An arginine-rich surface poses an awkward chemical problem. Each arginine ends in a positive charge that needs water or a polar partner, yet carries it on a hydrocarbon stem that can be buried. Our target, a lysozyme from Burkholderiales, presented such a surface on a mostly helical site, and our binder was a nanobody.

The target sequence was: MGGGTLAHTGPCTPEELRTPVTTTQVNAQLATRVRRAEVAVRRHVSGRQLTQLQFDELVSYAYNTGNTGALAVFRSANQSDDAGVVSHMNQRVWIHPRDDNGRRLAPVRSNGLVNRRRLESAPFQPQQRAQ

The starting nanobody was: QVKLEESGGGLVQAGGSLRLSCAASGSISSIDVVGWFRQAPGKEREFVADIFVDDGVTYYADSVKGRFTIYRDNYKNTVYLQMNSLKPEDTAVYYCNAFSAVRRRHYWGQGTQVTVSS

In silico complex, binder last:
Amino acid sequence: MGGGTLAHTGPCTPEELRTPVTTTQVNAQLATRVRRAEVAVRRHVSGRQLTQLQFDELVSYAYNTGNTGALAVFRSANQSDDAGVVSHMNQRVWIHPRDDNGRRLAPVRSNGLVNRRRLESAPFQPQQRAQ
Amino acid sequence: QVKLEESGGGLVQAGGSLRLSCAASGSISSIDVVGWFRQAPGKEREFVADIFVDDGVTYYADSVKGRFTIYRDNYKNTVYLQMNSLKPEDTAVYYCNAFSAVRRRHYWGQGTQVTVSS
Repeated sequence: MGGGTLAHTGPCTPEELRTPVTTTQVNAQLATRVRRAEVAVRRHVSGRQLTQLQFDELVSYAYNTGNTGALAVFRSANQSDDAGVVSHMNQRVWIHPRDDNGRRLAPVRSNGLVNRRRLESAPFQPQQRAQ
Repeated sequence: QVKLEESGGGLVQAGGSLRLSCAASGSISSIDVVGWFRQAPGKEREFVADIFVDDGVTYYADSVKGRFTIYRDNYKNTVYLQMNSLKPEDTAVYYCNAFSAVRRRHYWGQGTQVTVSS
């Protein structure tokens, strides 16, 4: 079974020649990771109701940062402190590159993370009033 | 009803180790995740670690990574927290917690005291 791989810049060497099963295995792993983020959101933000969009974006955030990386956001959301949710999300826009010896370099602001946090925080921004 | 019974707390010197146990019983089939929170006097309860029942994936608070290990014995329905390199700031009441997403419910143990002396 010829499961083609494009080993371009990715180090992936998929010897998984069962292409439909391999795709299914990858999708199942992604679904399981999303499921854990969903459980974490429900577990840690149980003291208020969330809109569906608020829930979805908290899940997106937790998936990206890891469940423990999201704890500060979860706490603010649970306290109905939506400004705190926005603030904490927007603080996580930095990457910490390392040199060839594993030493940390100065942090760099990631435009990709800035854009992602803007989308994830949008449901927690103050709604505009009608009129 | 879900019942959680903690044990294994006590007094230990800094740098020492303890293992906490949380035995779960009752209607546990819907539990998604079991873990530990802790509360020091005058502080809010804080997350320590948890383990997902279906796949065994674990999560740790930054303050305990590398020092604490959570694991589960499926046959005993028991979750353990191995705590190494203990520090005075680890002093707290440790609570076992189980959560069911389908029931939207937390279940709490009564807590076990951990005291780390300098």

All structures and binding outcomes here were computed, with no experiment behind them. Residues were numbered sequentially along each chain, without an antibody scheme. Each variant was made from the best design so far, which I'll call the working design.

We began with H106→G in CDR3, and predicted binding was far worse than at the start. The histidine had lain against target R43 and hydrogen-bonded to its backbone. With glycine the nanobody could not be placed reliably, perhaps because the loop lost support and gained flexibility.

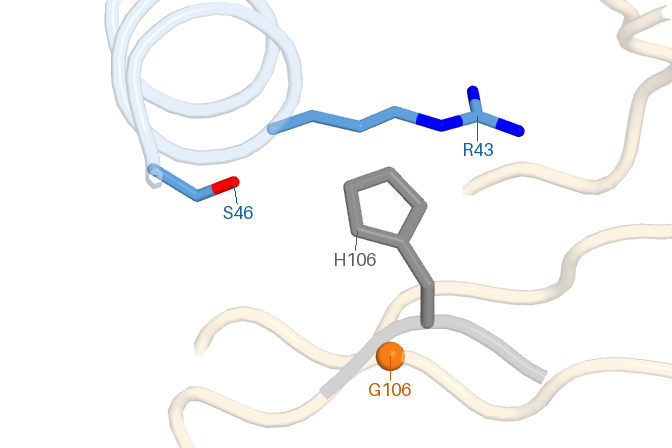
H106→G is shown with target R43 and S46, with the old side chain gray, the new orange and target residues blue. These views use one predicted model apiece and draw its polar contacts as dashes; the description keeps to bonds found in a majority of the models.

With D50→E in CDR2, the modelled interaction suffered badly. The aspartate had rested against target R43 in a salt bridge. Glutamate kept the charge but gave no dependable complex, suggesting that one extra methylene was too much here.

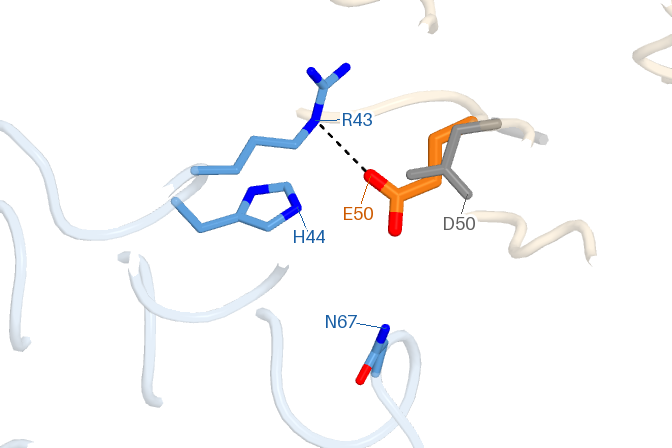
D50→E is shown with target R43, H44 and N67.

Pairing D50→E with Y59→P also sent predicted affinity far down. Binder Y59, in CDR2, had hydrogen-bonded to target R36 and touched N67 and T68. No clear pose emerged, but the glutamate alone had done that, so proline's share was unknown.

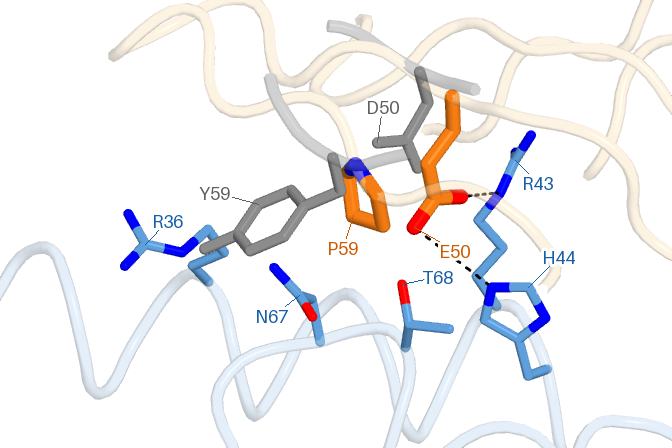
Y59→P and D50→E appear with target R36, R43, H44, N67 and T68.

After F52→T with H106→D, computed binding was far weaker than the working design's. The edits removed a CDR2 ring covering target R36 and V39 and the histidine beside target R43. Either could have explained the uncertain placement that followed.

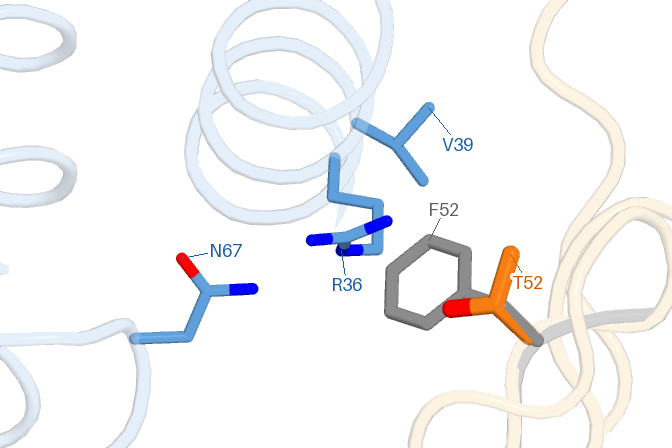
F52→T is overlaid on the earlier pose, with target R36, V39 and N67.

F99→W in CDR3 hurt the predicted interaction severely. The phenylalanine had nestled among target V39, R42 and R43. Tryptophan yielded no trustworthy pose, possibly because its double ring outgrew that space.

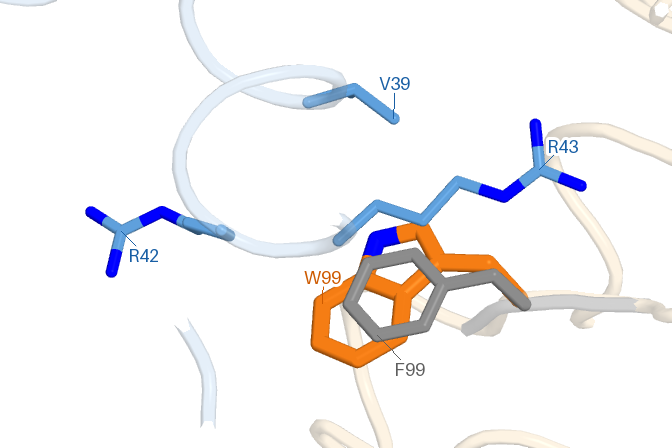
F99→W is overlaid on the earlier pose, with target V39, R42 and R43.

For G35→Q in CDR1, expected affinity dropped steeply. The glycine had only grazed target R43, yet without it the model could not settle on a complex. There may have been no room for a side chain.

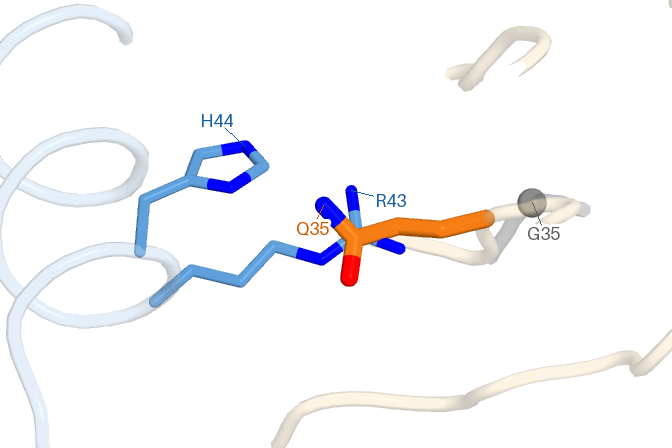
G35→Q is overlaid on the earlier pose, with target R43 and H44.

Binding after F52→D was predicted to be far worse. Aspartate might seem a natural partner for target R36, but losing the ring over R36 and V39 left no reliable pose. Covering that hydrocarbon apparently mattered more than matching charge.

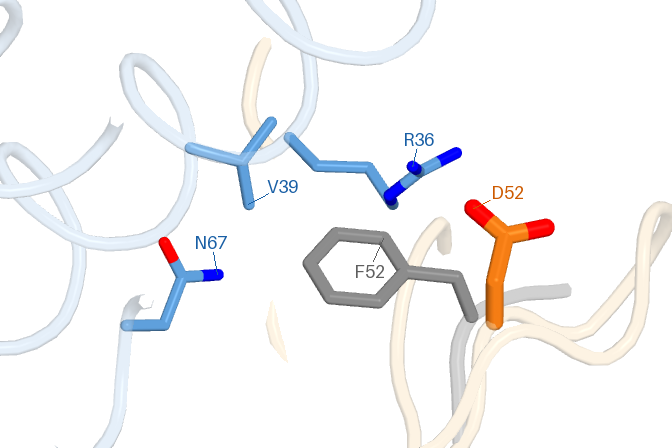
F52→D is overlaid on the earlier pose, with target R36, V39 and N67.

With F52→Y, the modelled interaction benefited. Tyrosine preserved the packing against target R36 and V39 and added hydrogen bonds to N67 and the R36 backbone. These plausibly outweighed the loss of the salt bridge between binder D32 and target R35. This became the working design.

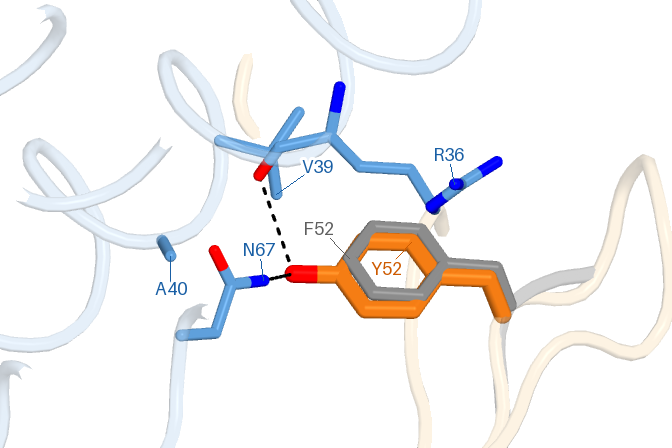
F52→Y is shown with target R36, V39, A40 and N67.

D32→E with H106→N left predicted affinity about level. In CDR1, the longer acid traded contact with target V39 for a salt bridge to R35. The asparagine kept the hydrogen bond to the target's R43 backbone but lost the packing. Meanwhile, binder Y52 lost its hold on target V39 and the R36 backbone. Gains and losses may have cancelled, and the working design stayed.

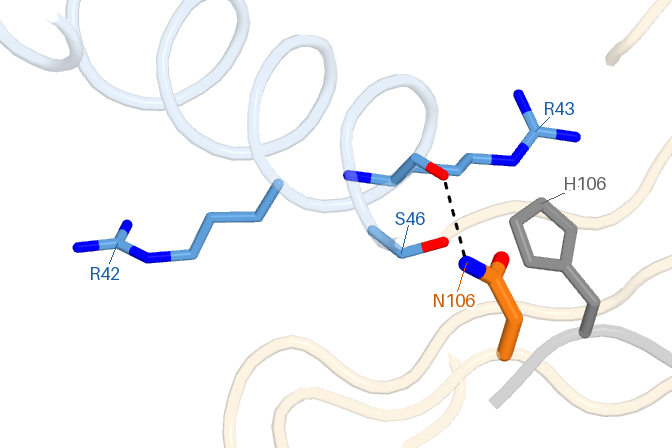
H106→N is shown with target R42, R43 and S46.

After D50→Y with Y59→S, computed binding was worse than the working design's. The nanobody sat differently: the new tyrosine touched target V26, the aspartate's bridge to R43 was gone, and the serine held none of the old contacts with R36, N67 and T68.

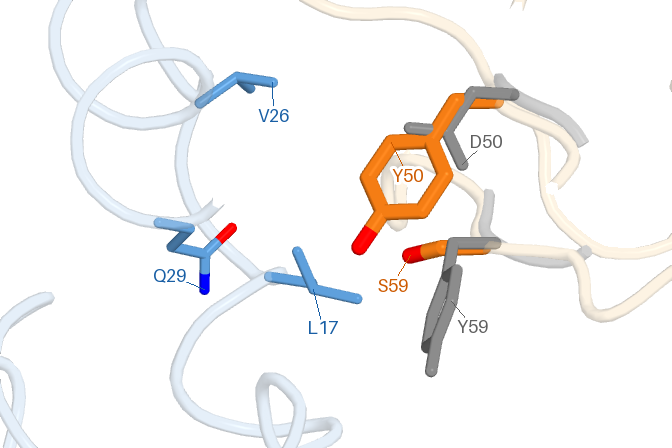
Y59→S and D50→Y appear with target L17, V26 and Q29, the old binder overlaid on the new pose.

Combining D32→E with Y59→E helped the predicted interaction. Binder E32 again exchanged target V39 for a bridge to R35. Binder E59 gave up target R36 and T68 but stayed against N67 and gained a hydrogen bond to it. Extra negative charge may have suited this basic surface, though neither edit was tested alone. Both were carried forward.

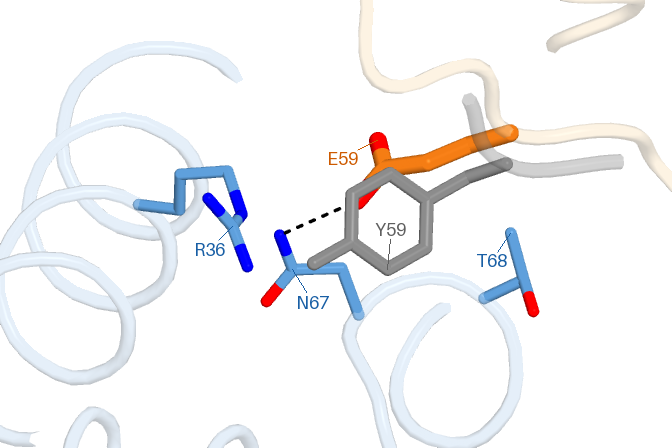
Y59→E is shown with target R36, N67 and T68.

With G35→S and D55→A, expected affinity fell sharply. Alanine removed a CDR2 salt bridge to target R36, while serine added bulk near R43. No credible pose remained to tell the effects apart.

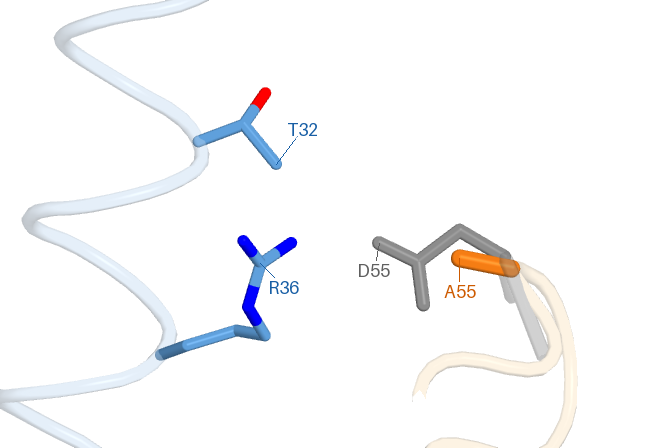
D55→A is overlaid on the earlier pose, with target T32 and R36.

Modelled binding after Y52→L with A101→G was far worse than the working design's. Leucine lacked both the ring that covered target R36 and V39 and a hydroxyl for N67. The CDR3 alanine had merely brushed target R35, V39 and R42, although glycine could have loosened its loop. The complex became too uncertain to read.

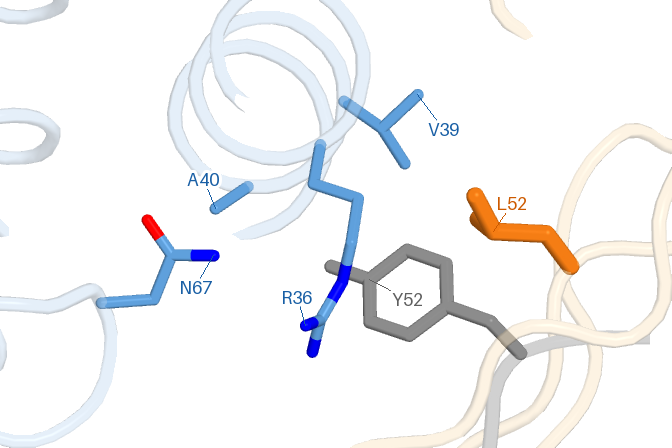
Y52→L is shown with target R36, V39, A40 and N67.

D54→G with H106→N improved the computed interaction. Binder position 54, in CDR2, made no lasting contact before or after. The asparagine retained the bond to the target's R43 backbone, while losing histidine's packing there and a hydrogen bond to S46. The contacts did not explain the gain. Both edits entered the working design.

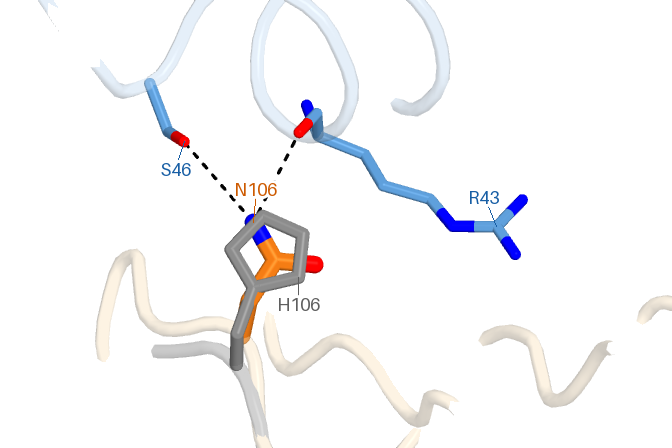
H106→N is shown with target R43 and S46.

For D55→G with F99→Y, predicted affinity was essentially flat. Glycine gave up the bridge to target R36, while tyrosine lay against V39, R42 and R43 as phenylalanine had. Either the bridge was dispensable or the tyrosine compensated. Neither edit was kept.

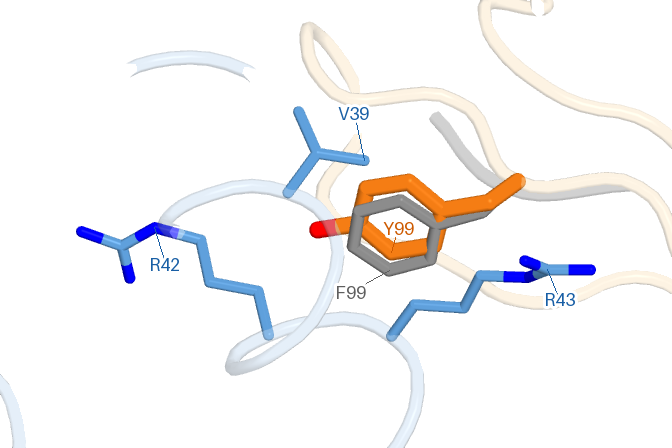
F99→Y is shown with target V39, R42 and R43.

After D50→S with Y52→N, binding was predicted to be far worse. The pair removed the acid that held target R43 and the tyrosine that engaged R36, V39 and N67, and the nanobody found no convincing placement.

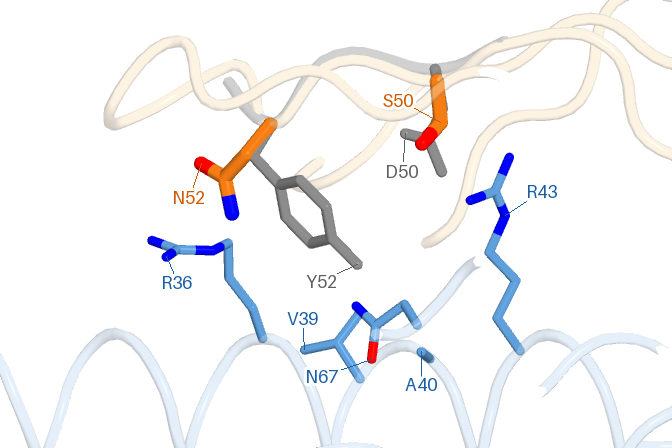
Y52→N and D50→S are overlaid on the earlier pose, with target R36, V39, A40, R43 and N67.

The best design therefore carried D32→E, F52→Y, D54→G, Y59→E and H106→N. Its predicted binding was far better than the starting nanobody's, with moderate confidence in the modelled interface.

Its sequence was: QVKLEESGGGLVQAGGSLRLSCAASGSISSIEVVGWFRQAPGKEREFVADIYVGDGVTEYADSVKGRFTIYRDNYKNTVYLQMNSLKPEDTAVYYCNAFSAVRRRNYWGQGTQVTVSS

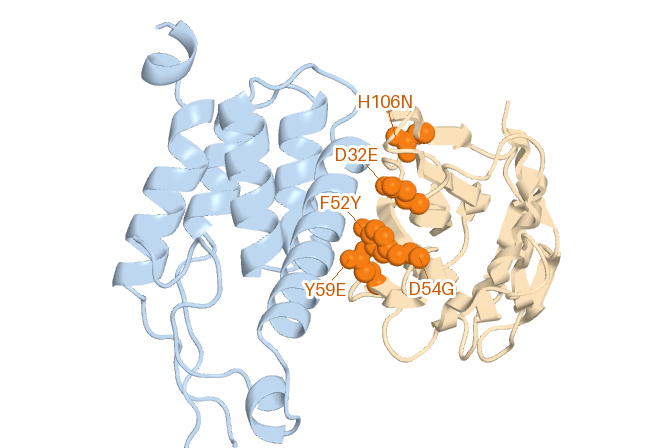
The final complex shows the target in pale blue, the binder in pale orange, and side chains changed from the start as orange spheres.

So what did this target want? The predictions favored a close fit around target R43: a short acid at binder position 50, packing from V33 and F99, and hydrogen bonds from N97 and from position 106, where histidine or asparagine reached the target's backbone. They favored tyrosine at 52, covering target R36 and V39 while bonding to N67, the only gain traced to a single edit.

Around that core, the favored design set binder E32, D55 and E44 against target R35, R36 and R75 respectively, and binder E59 against target N67. Framework F37 and F47 covered target H44 and L71, though the framework was never varied.

The predictions argued against lengthening binder D50, removing the ring at 52, or placing tryptophan at 99 or glycine at 106, and both variants that replaced G35 fared badly. What they favored was acids of suitable reach for the arginine tips, and single aromatic rings for the hydrocarbon beneath.